Mutational analysis of an antibody Fv against HemY

The target was the heme biosynthesis protein HemY from Bacillales.

Target sequence: MRCKVTLAAKKQIQAILKEQTDTNLKLRVYVTEAHGDHAHYGIGLDYRSQNDVVNAATPGVEVLLEKNNEFLNDIVIDYDPAQSSFIINNPRHGHHHH

Starting Fv, numbered sequentially along each chain: VH: EVQLVQSGAEVKKPGSSVKVSCKASGGNFRKDAISWVRQAPGQGLEWMGGIIPIFGTINYAQKFQGRVTITADESTSTAYMELSSLRSEDTAVYYCARFDLSQQYGFDSWGQGTLVTVSS VL: NFMLTQPHSVSESPGKTVTISCTRSSGSIGDHFVYWYQQRPGSAPTTVIYRNDKRRSGVPDRFSGSIDSSSNSASLTISGLKTEDEADYYCQSRDPGMPLLVFGGGTKLTVL

All structures and binding outcomes were predicted from modelled interfaces, and none was measured.

1. The predicted interaction between the target and the heavy R30→K + I54→L + T57→A variant suffered. Heavy R30 and T57 had hydrogen-bonded to the backbone of target S84 and I43, respectively, and neither replacement did so. Alanine also gave up packing against target Y30 and G42, while heavy L54 still rested on target I16. The lost bonds were a likely cause, although no mutation was isolated.

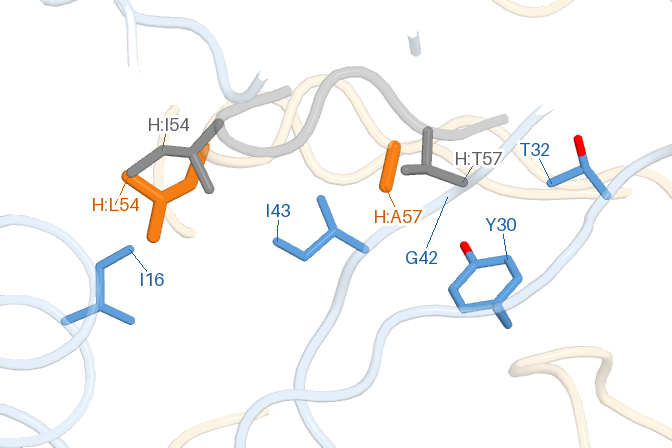
Heavy T57→A and I54→L near target I16, Y30 and I43, with old side chains gray, new ones orange and target residues blue. In every panel, a dashed line is a polar contact in that particular model; the text goes by what most predictions agree on, which may be fewer bonds.

2. Against the running best, heavy L101→H + light R51→K + light M98→D + light P99→A was predicted to be far worse. Light R51 had formed a salt bridge with target D22, and light M98 and P99 had lain against target Y30. The variant could not be placed reliably, so its contacts were unknown, but less nonpolar surface beside that tyrosine may have contributed.

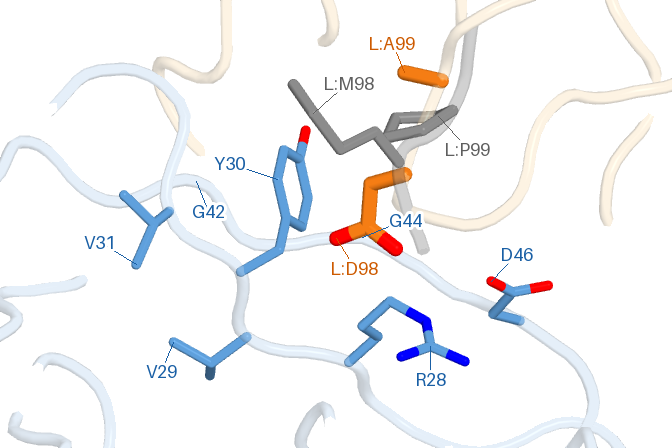
Light M98→D and P99→A, overlaid on the earlier pose near target R28, Y30 and D46.

3. With heavy Q103→E in place, the binder was expected to bind about as well as before. Glutamine had only grazed target T21, whereas glutamate packed against it and formed a hydrogen bond. Heavy Q104 also reached target L25. These additions brought no clear advantage, and the starting design was retained.

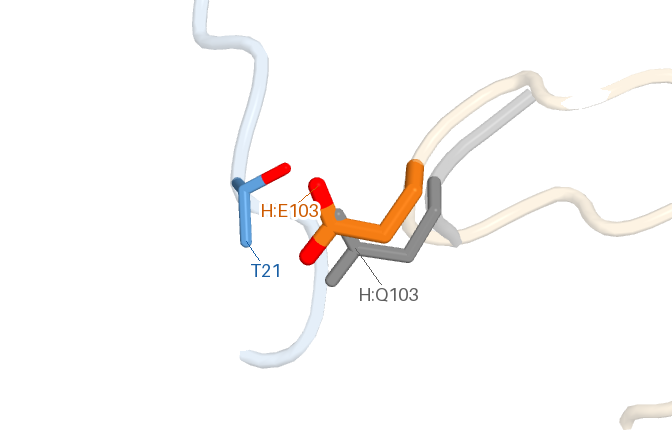
Heavy Q103→E beside target T21.

4. In the light P99→Y variant, predicted recognition of the target was better. Both side chains lay against target Y30, but new packing appeared between heavy Q104 and target L25, and between light D31 and target S49. An aromatic ring may have suited this surface better than proline, or helped neighbouring loops settle. This variant became the running best.

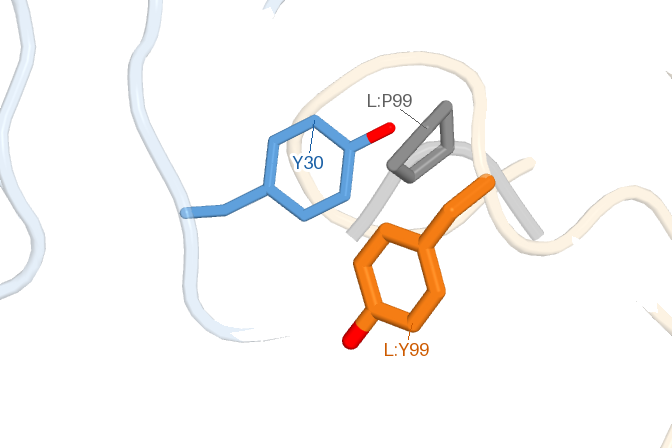
Light P99→Y beside target Y30.

5. The modelled interaction with the light H32→K variant was essentially unaffected. Histidine had made no lasting contact, whereas lysine formed a salt bridge with target D46 but also approached the positive target R28. Attraction and repulsion may have cancelled, and the running best was unchanged.

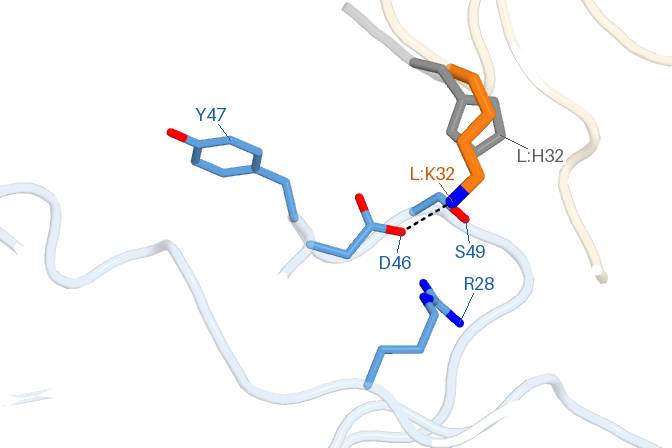
Light H32→K near target R28, D46, Y47 and S49.

6. Relative to the running best, heavy T57→L + heavy S102→N + light Y99→V was computed to be far worse. No dependable binding arrangement emerged. Leucine lacked a hydroxyl to bond with the backbone of target I43, and valine offered no ring to target Y30. Either loss could have mattered, whereas heavy S102 had only brushed target Q20 and T21.

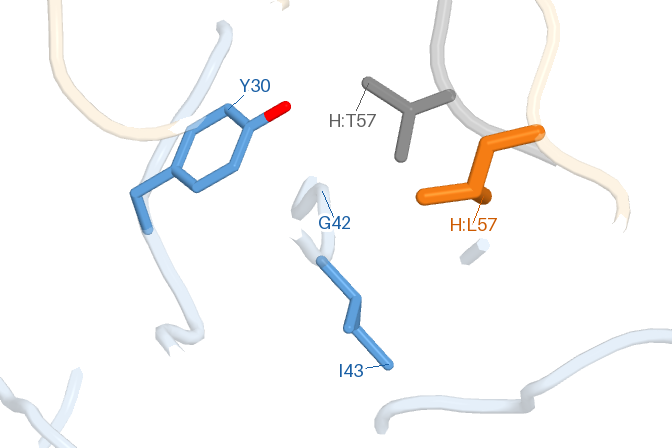
Heavy T57→L near target Y30, G42 and I43.

7. With light H32→K + F33→Y + M98→A + Y99→F in place, the binder was predicted to bind better. Light F99 extended its packing from target Y30 to R28, G44, L45 and D46. Light Y33 preserved the contact with target Y47, light A98 settled against target Y30, and light K32 again paired with target D46 near R28. The broader fit of phenylalanine was one possible explanation, but credit could not be divided. All four mutations were carried forward.

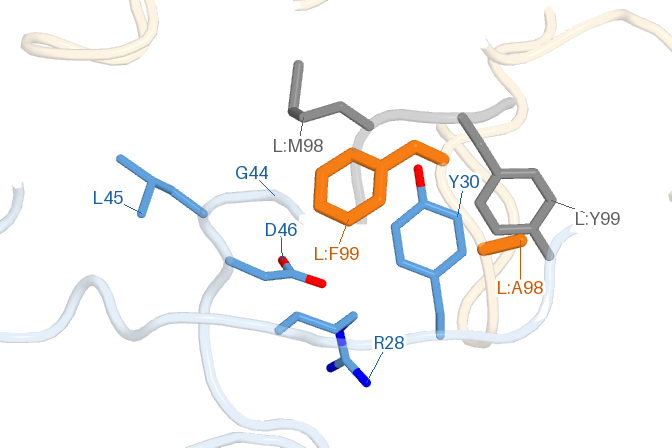
Light Y99→F and M98→A near target R28, Y30, G44, L45 and D46.

8. In the heavy G56→S variant, modelled recognition remained about the same. A glancing contact with target H98 gave way to an equally faint one with target S85. The position apparently had room for a small side chain but little use for it, and glycine was kept.

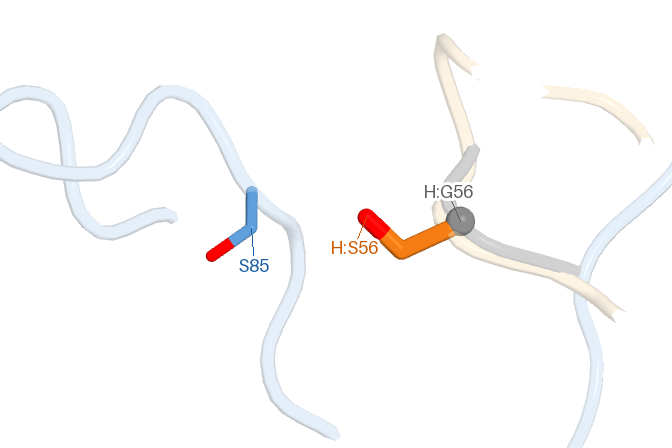
Heavy G56→S beside target S85.

9. The predicted interaction with the heavy T57→V variant suffered greatly. Valine, similar in shape to threonine but with a methyl in place of the hydroxyl, lost the hydrogen bond to the backbone of target I43. Heavy R30 and N59 also lost their bonds to target S84 and Y30, and light A98 left that tyrosine. New contacts from heavy K31 to target I16 and from the heavy I58 backbone to target Y30 did not compensate. The hydroxyl probably helped hold the binder in register.

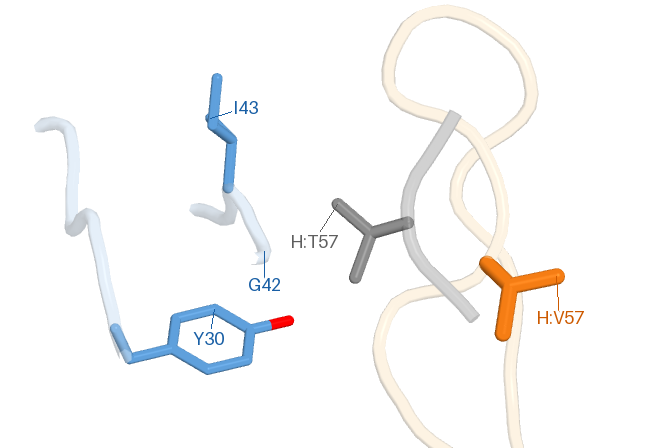
Heavy T57→V near target Y30, G42 and I43.

10. Compared with the running best, heavy F55→I + heavy S102→L + light F99→L was predicted to be far worse. Heavy F55 had occupied a largely hydrophobic patch formed by target I16, L27, I43, G44, L45 and F86, while light F99 had covered the strands around target Y30. The variant yielded no trustworthy complex. Smaller aliphatic side chains may have been unable to replace one or both rings.

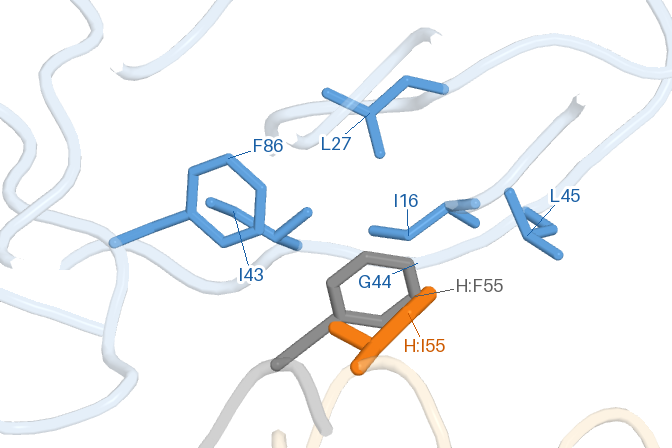
Heavy F55→I among target I16, L27, I43, L45 and F86.

11. With light A98→M in place, expected binding was about the same. Restoring methionine kept the packing against target Y30 and added target T32. This suggested that the alanine alone had not driven the gain in variant 7, although it remained in the running best.

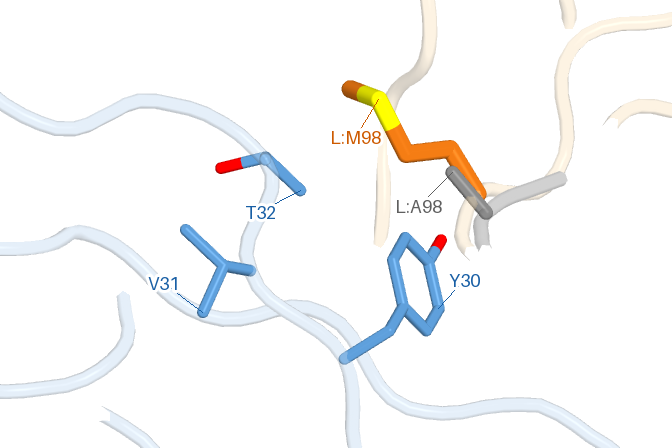
Light A98→M near target Y30, V31 and T32.

12. In the heavy Q104→P variant, predicted recognition was better. Proline touched target L25 and Y47 as glutamine had, but its surroundings changed. Heavy L101 packed against target L45, heavy Y105 hydrogen-bonded to that residue's backbone, and heavy N59 reached target T32. Meanwhile, light F99 withdrew from target R28, G44 and L45. By restricting the backbone, proline may have favored a better-fitting shape of CDR-H3. The mutation was carried forward.

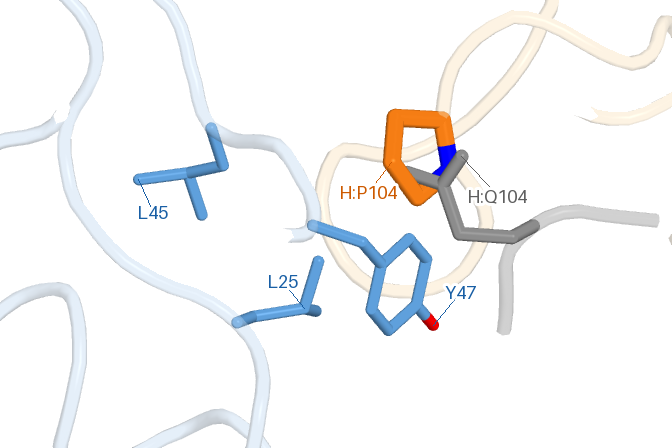
Heavy Q104→P near target L25, L45 and Y47, with the old binder overlaid on the new pose.

13. The computed interaction with the heavy N59→R + heavy L101→V + light R51→T + light P96→G variant suffered severely. Heavy R59 packed against target Y30 and T32, heavy V101 still met target L45, and light position 96 remained peripheral. However, light T51 lost the salt bridge to target D22, heavy P104 left target L25 and Y47, and heavy Y105 lost its bond to target L45. The missing charge pair or a displaced CDR-H3 could have been responsible.

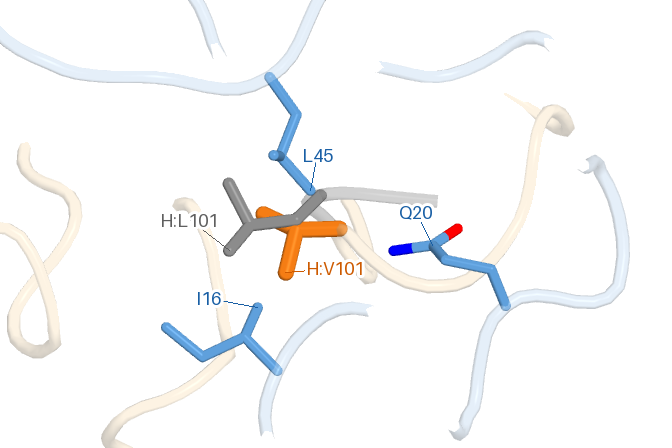
Heavy L101→V near target I16, Q20 and L45.

14. Against the running best, heavy K31→F was predicted to be far worse. Lysine had formed a salt bridge with E19 on the target helix, whereas phenylalanine merely lay against it. The heavy R30 bond to target S84 and the heavy N59 contact with target T32 also disappeared. Nonpolar bulk seemed a poor substitute for a positive charge beside this glutamate.

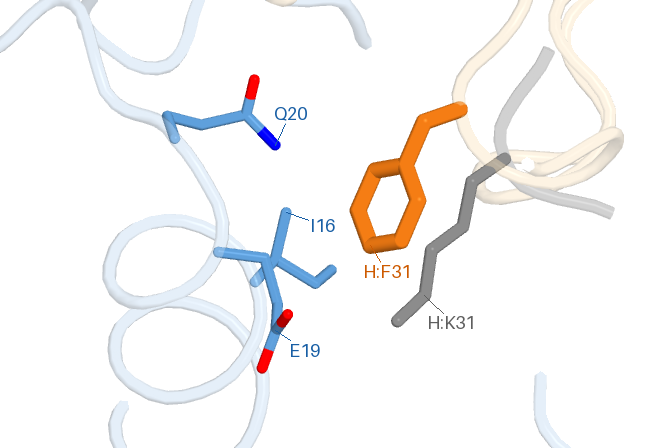
Heavy K31→F near target I16, E19 and Q20.

15. With heavy Q103→N + light R56→P + light D95→M in place, the binder was expected to bind better. None of these positions made a persistent contact with the target before or after mutation, so the contacts did not explain the gain. All three mutations entered the running best.

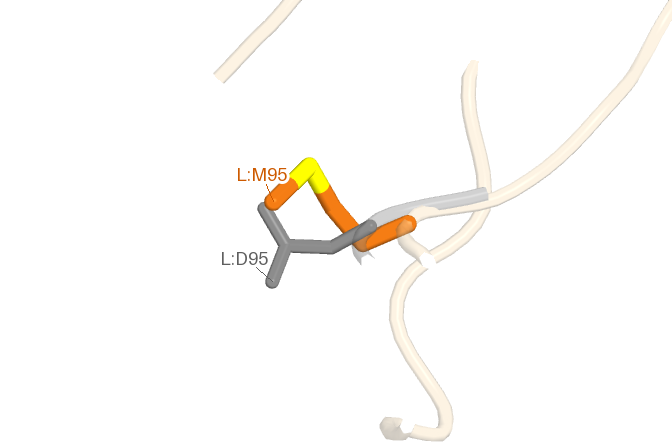
Light D95→M, with no target residue close enough to be drawn.

16. In the heavy R30→N + N59→W + Y105→F variant, modelled recognition was poorer. Each mutation removed a hydrogen bond, respectively to the target S84 backbone, Y30 and the L45 backbone. Light K32 also lost its salt bridge to target D46, and light A98 its packing against target Y30. Heavy W59 spread over target Y30, V31 and T32, and heavy F105 stayed against target D46, but packing apparently could not offset the combined losses.

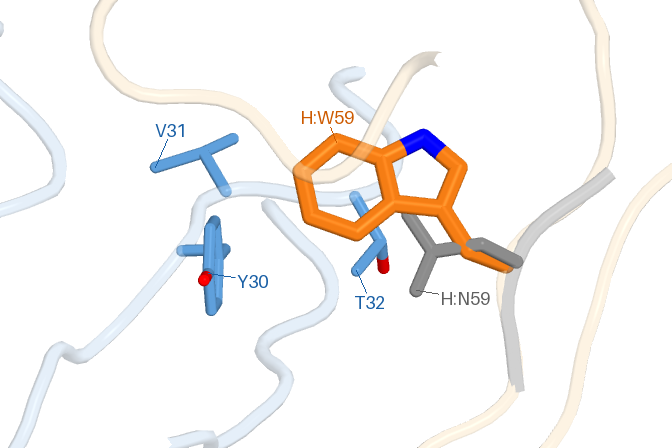
Heavy N59→W near target Y30, V31 and T32.

17. The predicted interaction with the heavy S102→L variant was essentially unaffected. Leucine exchanged a hydrogen bond to target Q20 for packing against target E19 and L45. Heavy N103 and light D31 gained bonds to target T21 and Q50, while heavy R30 and Y105 lost theirs to the target backbone. These changes appeared to balance, and serine was retained. In hindsight, the phenylalanine replacements were the likelier cause of the decline in variant 10.

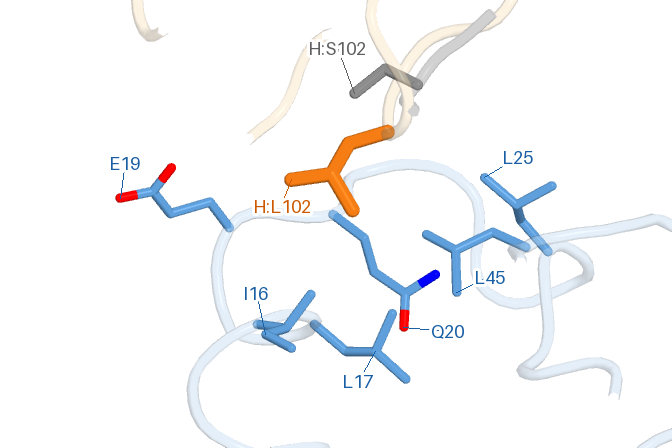
Heavy S102→L near target E19, Q20, L25 and L45.

The best design overall was variant 15, which also carried the mutations retained from variants 4, 7 and 12. It was predicted to bind far better than the starting Fv, and its interface was modelled with confidence.

Final sequence: VH: EVQLVQSGAEVKKPGSSVKVSCKASGGNFRKDAISWVRQAPGQGLEWMGGIIPIFGTINYAQKFQGRVTITADESTSTAYMELSSLRSEDTAVYYCARFDLSNPYGFDSWGQGTLVTVSS VL: NFMLTQPHSVSESPGKTVTISCTRSSGSIGDKYVYWYQQRPGSAPTTVIYRNDKRPSGVPDRFSGSIDSSSNSASLTISGLKTEDEADYYCQSRMPGAFLLVFGGGTKLTVL

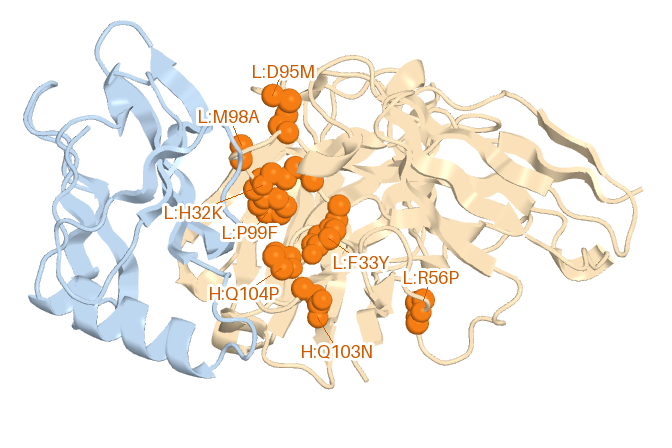
The final complex, with the target pale blue, the binder pale orange and side chains that differ from the start shown as orange spheres.

Taken together, the predictions most clearly favored a hydroxyl at heavy 57 for the target I43 backbone, a positive charge at heavy 31 for target E19, and proline at heavy 104 beside target L25. They also favored an aromatic residue at light 99, although it made no steady contact in the final model. Heavy F55 covered the hydrophobic patch around target I43 and F86, but the need for its ring was tested only alongside other mutations. Around this core, heavy N59 and Y105 hydrogen-bonded to target Y30 and L45, light Y33 lay against target Y47, and light K32 and R94 paired with target D46.

Heavy 56, 102 and 103 and light 98 tolerated the single mutations tried, and extra contacts there brought no clear predicted gain. The changes to avoid were nonpolar replacements of heavy T57 or K31, and combinations that stripped away interface rings or several polar contacts at once.